# Editing a minibinder against a peptidase A2 domain

The binder covered a surface built from a short helix rich in aromatic and leucine side chains, neighbouring strands and several loops. That surface belonged to a peptidase A2 domain-containing protein from the Microgenomates group.

Target sequence: MKLPYYLAPGQPRSAGIPFVKVIYKNKTKKTTPVLTLVDSGAQVSYAPLDFALWLGIKVDHKHPLDLRGFNNVVTTCYPGLTTLEIDGRDIEIPVYYGGAANLQCILGQDPFFDLVKITFERYNNLFSIDWLIKSTKIN

Starting 91-residue minibinder: MKELTYEELYDRLFPKEAPDEESIISLLRIYLYFEDPEEVKEYLKKKGVEILDEGIPYLDPKTGTLSRVAKIKVDGKVYRVDVNKGTMEEV

Co-folded model of the target and the binder:
Amino acid sequence: MKLPYYLAPGQPRSAGIPFVKVIYKNKTKKTTPVLTLVDSGAQVSYAPLDFALWLGIKVDHKHPLDLRGFNNVVTTCYPGLTTLEIDGRDIEIPVYYGGAANLQCILGQDPFFDLVKITFERYNNLFSIDWLIKSTKIN
Amino acid sequence: MKELTYEELYDRLFPKEAPDEESIISLLRIYLYFEDPEEVKEYLKKKGVEILDEGIPYLDPKTGTLSRVAKIKVDGKVYRVDVNKGTMEEV
């Protein structure tokens, strides 16, 4: 899939960010499409604990991970297996849920970047996400 | 678990008393970012929290993060709530 860098109305082109719309799902509950940062500098995928709470996702408190924000605020996060819908495709990956005050949604390296080829063409205001397992035929 | 579970946090999402700032922010996030948030809609109505403006996601150039400022009315007072940044300020 090819995506423009996200720009809110009235913002300059230089403010473009590689957001992708992700639907977070569990059982009968799902988000609307949520702007989620594609972040090659993040080790894991992250979402706020509010999402896990409402979705009913059980987080694993035995495997904490401390995430350090841009302002050196540290948030302890816990993994929960989550279904993500991206471009009409469902994947099931661990997402780390934390109780930080801000809402941040991030797709990071492990395991998401192992499932896709990502190309950033900032010069063209575009990036692409191509599924590596898309060539596997189920039947 | 030794720390608060998500079930314990869920029970605190809908306090029987007046919701605090943190609960209001969490409830607004669910209202704005989930499909079919009927339990949240009913709770907000019951507690006299009126949504005046849902806001639109906006990229904050200072932080490079998303901001979404809703307006609500509670007990005759109007608040600006940035549901993405997690702040609430009386107007």

All structures and outcomes here were computed, so experiments might show something different. Each edit was made on the best design so far, called the incumbent.

## R29->P

Binder R29, in helix 2, formed a salt bridge with target D50, hydrogen-bonded to the A101 backbone and touched L103. After R29->P, predicted binding deteriorated sharply, and no reliable pose emerged. Proline could not replace those polar contacts and probably disrupted the helix too.

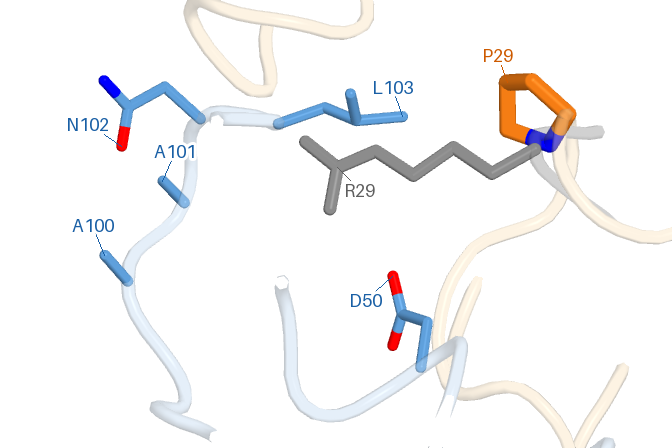
R29->P overlaid on the earlier pose near target D50, A101 and L103, with the old side chain gray, the new orange and target residues blue. In every panel, a dashed line is a polar contact in that particular model; the discussion ignores those that don't recur across predictions.

## L59->D

Binder L59, in strand 2, lay against target A15, I17 and F19 and made a backbone hydrogen bond to Q11. L59->D was predicted to weaken binding. Aspartate kept Q11 and I17 but lost A15 and F19, suggesting that charge suited this nonpolar patch poorly.

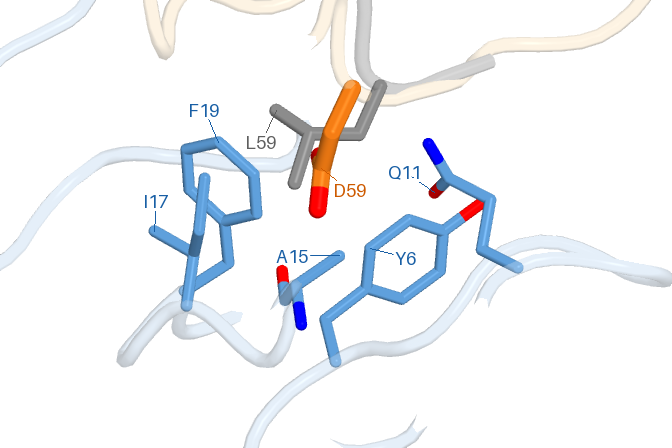
L59->D with target Q11, A15, I17 and F19.

## P57->W

Binder loop residue P57 made a backbone hydrogen bond to target Y6. In the predictions, P57->W greatly underperformed the incumbent. Tryptophan only grazed Y6, and the hydrogen bonds to target Q11 and A101 also vanished. Proline's rigidity may have held this stretch in position.

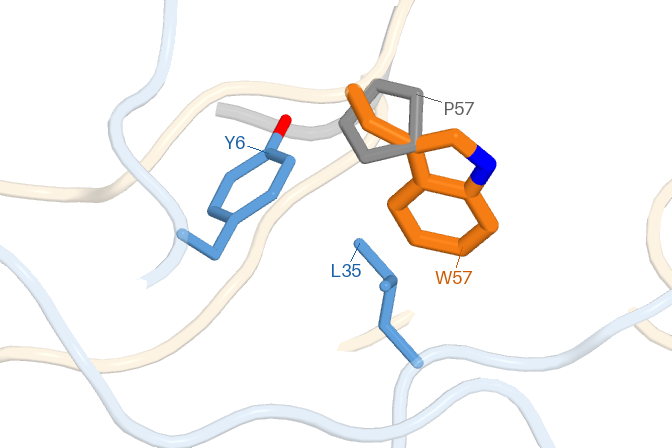
P57->W with target Y6 and L35.

## P61->Q

Binder loop residue P61 only brushed target Q11. The P61->Q design was predicted to bind more strongly and became the incumbent. Glutamine hydrogen-bonded to target S14 and rested on A15, so its longer, polar side chain probably reached surface that proline could not.

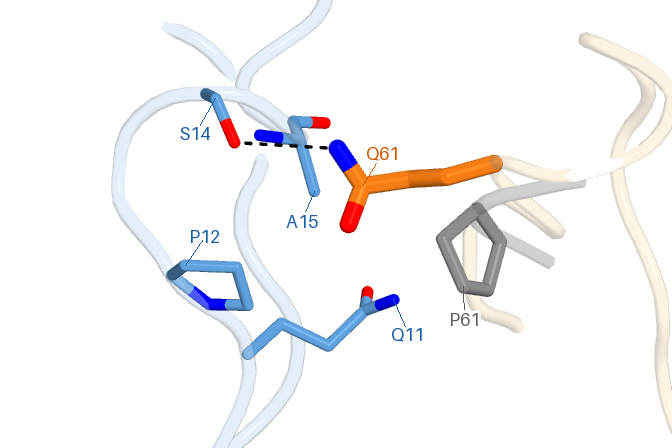
P61->Q with target Q11, S14 and A15.

## V40->K

Binder V40, in helix 3, touched target W54. V40->K gave a much worse predicted binder. Lysine found no lasting contact, the pose shifted, and binder F14 also lost W54. A long, charged side chain probably unsettled the nonpolar cluster around that tryptophan.

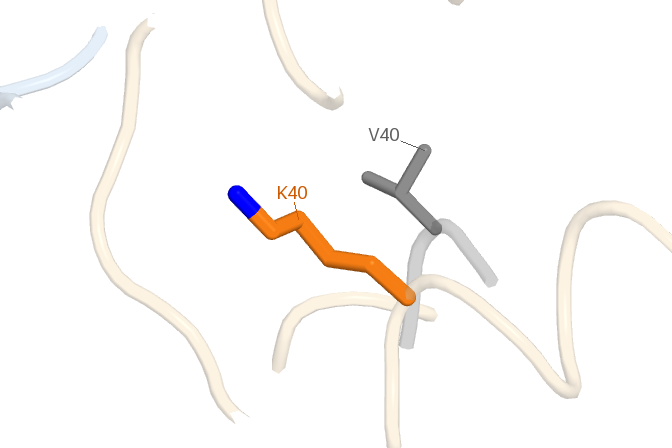
V40->K, with the old binder overlaid on the new pose.

## Y6->E

Binder Y6, in helix 1, had initially touched target I57 and K58 but had no consistent partner in the incumbent. Y6->E came out equivalent in predicted binding and was not kept. Glutamate also found no partner, which likely explained the tolerance.

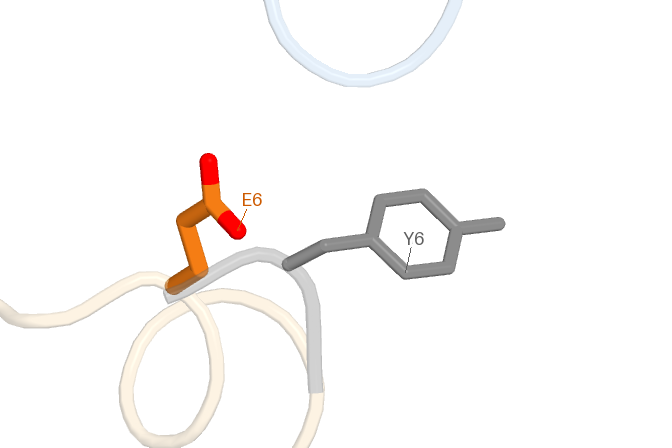
Y6->E on the binder, with no target residue close enough to draw.

## Y33->I

Binder Y33, in helix 2, made backbone hydrogen bonds with target T32 and leaned on V34 and F51. Predicted binding deteriorated greatly after Y33->I. Isoleucine kept the hydrogen bonds and F51 but traded V34 for T31, while binder E35 gained a salt bridge with target K30. The branched side chain probably filled the ring's space poorly.

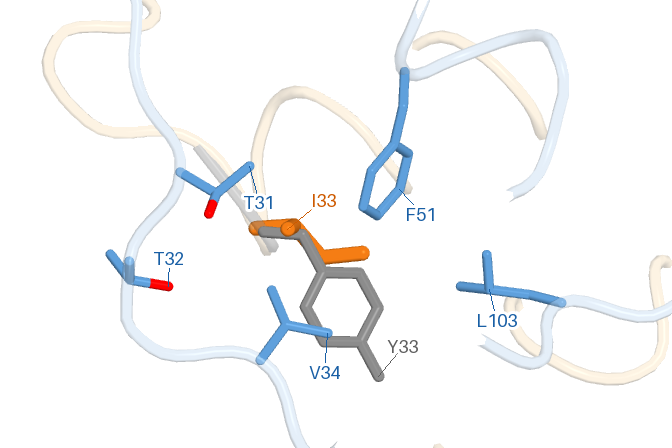
Y33->I with target T31, T32, V34 and F51.

## Q61->F

Binder Q61 hydrogen-bonded to target S14 and touched A15. Q61->F was predicted to weaken binding. Phenylalanine spread across target P12, S14 and A15 without the hydrogen bond, suggesting that this site preferred a flexible, polar side chain to a bulky ring.

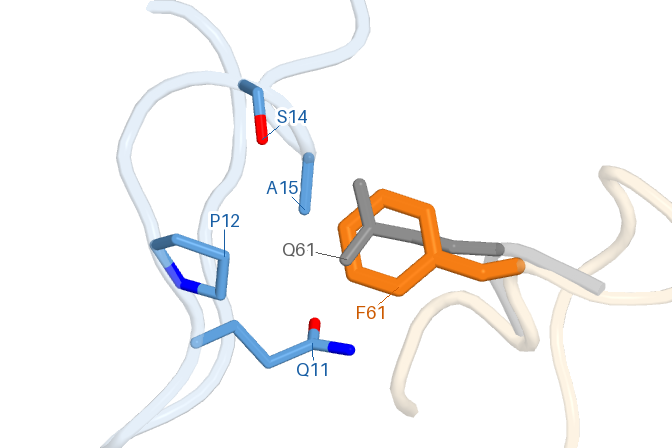
Q61->F with target P12, S14 and A15.

## I30->F

Binder I30, in helix 2, sat against target D50 and W54. When modelled, I30->F underperformed the incumbent. Phenylalanine kept only W54, while binder Y33 lost target F51 and binder E35 lost target T32. The larger ring may have displaced its neighbours.

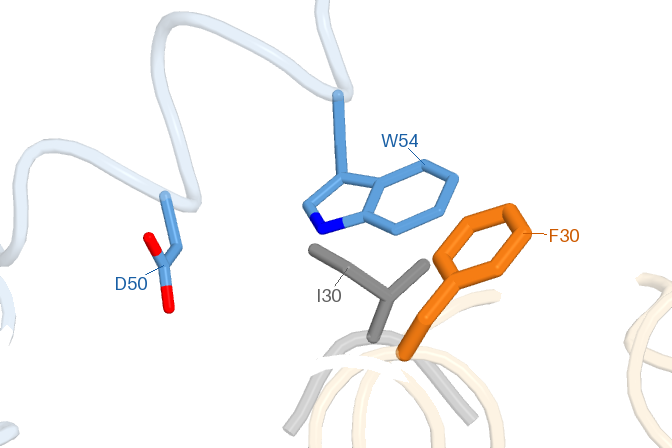
I30->F with target D50 and W54.

## L59->I

In the incumbent, binder L59 touched target A15 and I17 and bonded through its backbone to Q11. The L59->I design was expected to bind more strongly and became the incumbent, carrying Q61 along.

Isoleucine retained the Q11 bond and contacted target Y6, G16, I17 and F19. Binder L66 gained a backbone hydrogen bond to target Q104, while binder Q61 exchanged its bond to target S14 for contact with P12. Considering aspartate's result too, the patch seemed to favor a nonpolar side chain, with isoleucine's branching fitting better than leucine's.

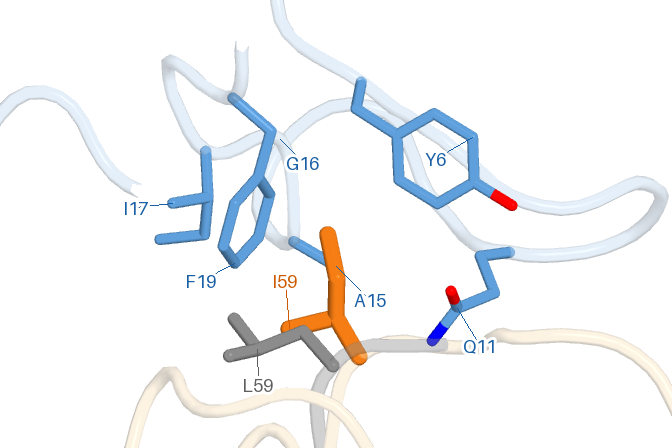
L59->I with target Y6, Q11, G16, I17 and F19.

## T65->I

Binder T65, in strand 3, rested on target Q104. T65->I yielded a worse predicted binder. Isoleucine touched target F70 instead, and binder R29 lost its packing against target P48, D50 and F51. The new nonpolar contact may have drawn the binder away from a better fit.

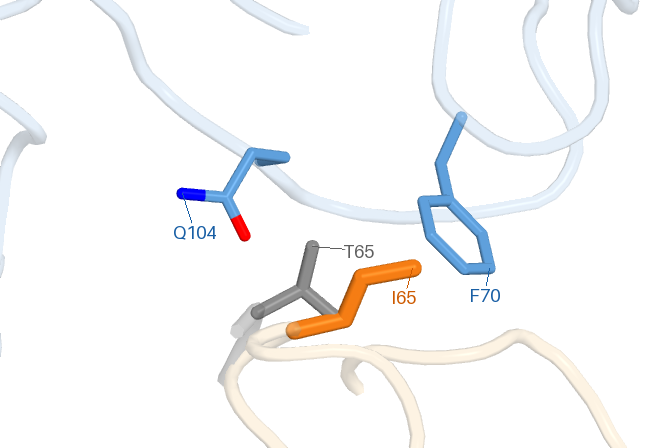
T65->I with target F70 and Q104.

## F34->Y

Binder loop residue F34 nestled among target K30, T31, F51, W54 and L55. Against the incumbent, F34->Y came out far worse in predicted binding. Tyrosine retained only K30 and W54, and binder R29 and Y33 picked up target L103. The largely nonpolar pocket probably could not accommodate the added hydroxyl.

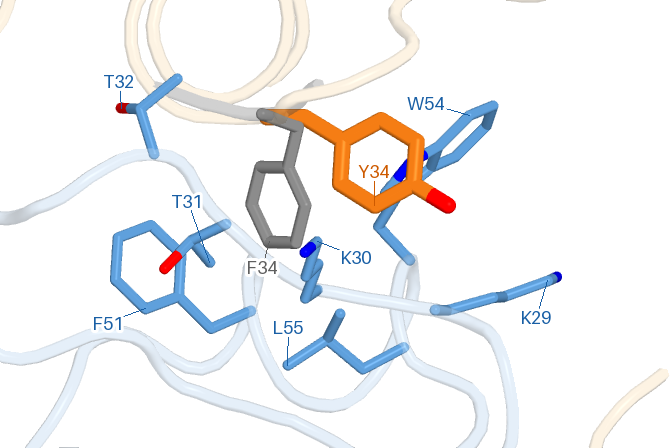
F34->Y with target K30, T31, F51, W54 and L55.

## L66->E

Binder L66, in strand 3, covered target F19 and L35 and made a backbone hydrogen bond to Q104. Modelled binding deteriorated severely after L66->E. Glutamate kept only a glancing contact with L35, probably because burying a charge against nonpolar side chains was costly.

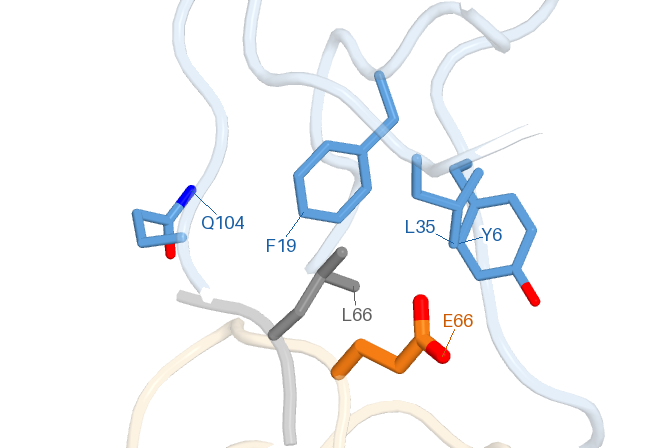
L66->E with target F19, L35 and Q104.

## Y10->F

Binder Y10, in helix 1, had no persistent target contact in the incumbent. Y10->F performed like the incumbent in the predictions and was not kept. Phenylalanine reached target W54, but that contact apparently added little.

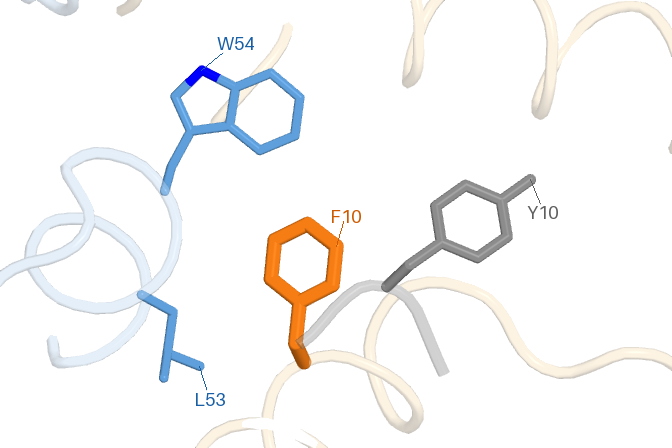
Y10->F with target L53 and W54, the old binder overlaid on the new pose.

## I30->V

Binder I30 still touched target W54. The I30->V design was predicted to bind less strongly than the incumbent. Valine kept W54, but binder S26 lost its hydrogen bond to target D50, and binder R29 lost packing against target P48 and D50. With both larger and smaller replacements faring worse, isoleucine's size seemed to seat helix 2 best.

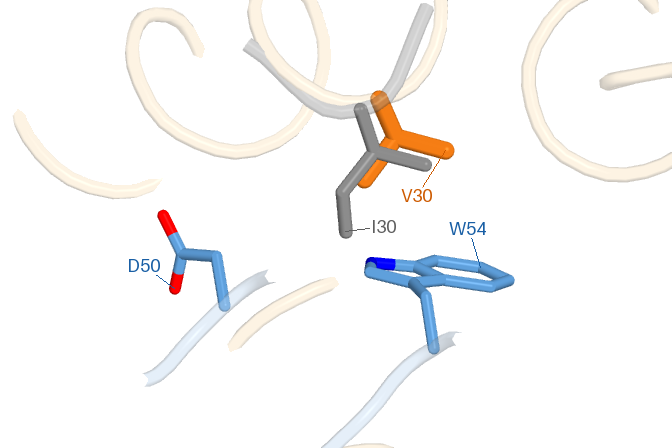
I30->V with target D50 and W54.

## N84->P

Binder loop residue N84 made a backbone hydrogen bond to target Q104. N84->P brought essentially no change in predicted binding and was not kept. Proline lay against Q104 without that bond, suggesting that the bond was dispensable or that packing compensated.

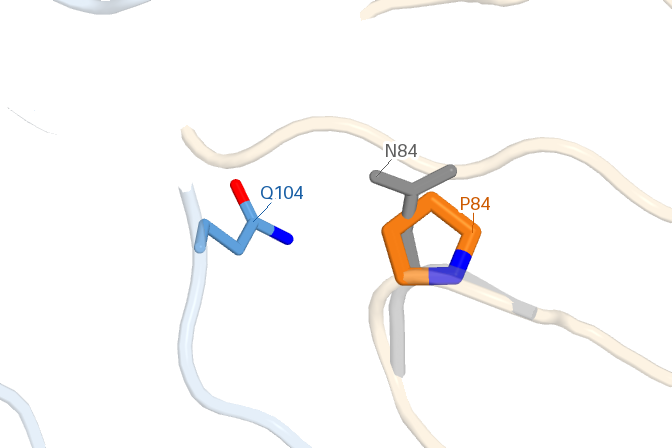
N84->P with target Q104.

## Y33->W

Binder Y33 still bonded through its backbone to target T32 and touched V34 and F51. Y33->W was computed to be far worse than the incumbent. Tryptophan kept all those contacts, so they did not explain the drop. Binder R29 lost packing against target P48, D50 and F51, hinting that tryptophan, like isoleucine, was a poor match for the space.

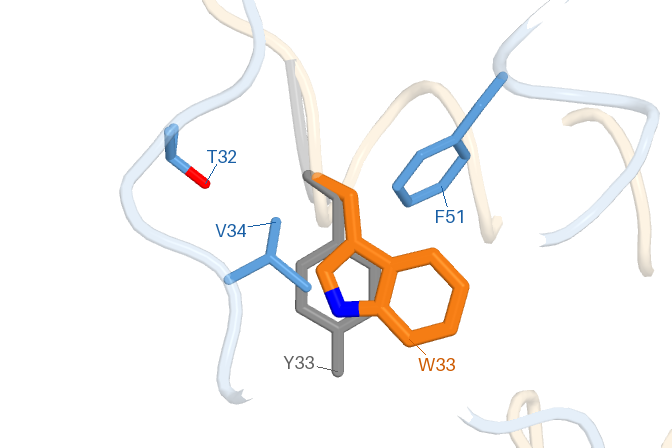
Y33->W with target T32, V34 and F51.

## T63->V

Binder loop residue T63 had no stable contact with the target. Predicted binding remained comparable after T63->V, and the incumbent stayed. Valine likewise found no partner, so exchanging a hydroxyl for a methyl probably mattered little.

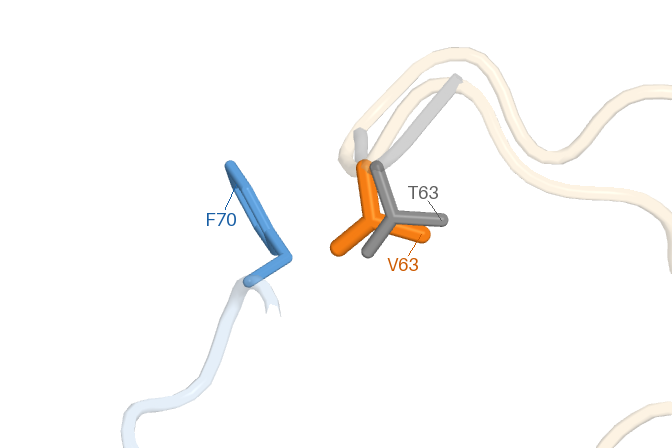
T63->V with target F70.

## The design carrying P61->Q and L59->I

The best design retained only these edits. It was predicted to bind better than the starting design, with a confidently modelled interface.

Its sequence: MKELTYEELYDRLFPKEAPDEESIISLLRIYLYFEDPEEVKEYLKKKGVEILDEGIPYIDQKTGTLSRVAKIKVDGKVYRVDVNKGTMEEV

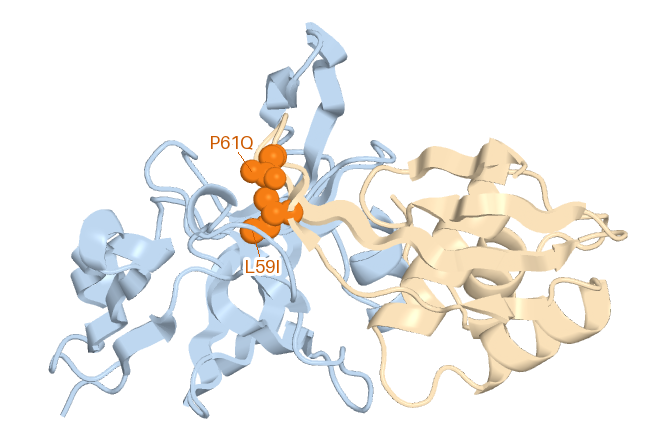
The whole complex, with the target pale blue, the binder pale orange and the changed side chains I59 and Q61 as orange spheres.

## What the predictions favored

Around target F51, W54 and L55, the predictions favored closely fitted, largely nonpolar binder side chains: I30, Y33, F34 and V40. Beside them, arginine at binder position 29 paired with target D50, although proline was the only alternative tried.

Across target Y6, I17, F19 and L35, they favored proline at binder position 57, isoleucine at 59 and leucine at 66. Nearby, polar glutamine at 61 and threonine at 65 did better than the nonpolar alternatives tried. Binder positions 6, 10, 63 and 84 each tolerated an edit without benefit.

The predictions argued against charge at binder positions 40, 59 and 66, proline at 29 and a bulky ring at 57. They also disfavored even conservative changes at 30, 33 and 34, where exact shape appeared to matter as much as chemical class.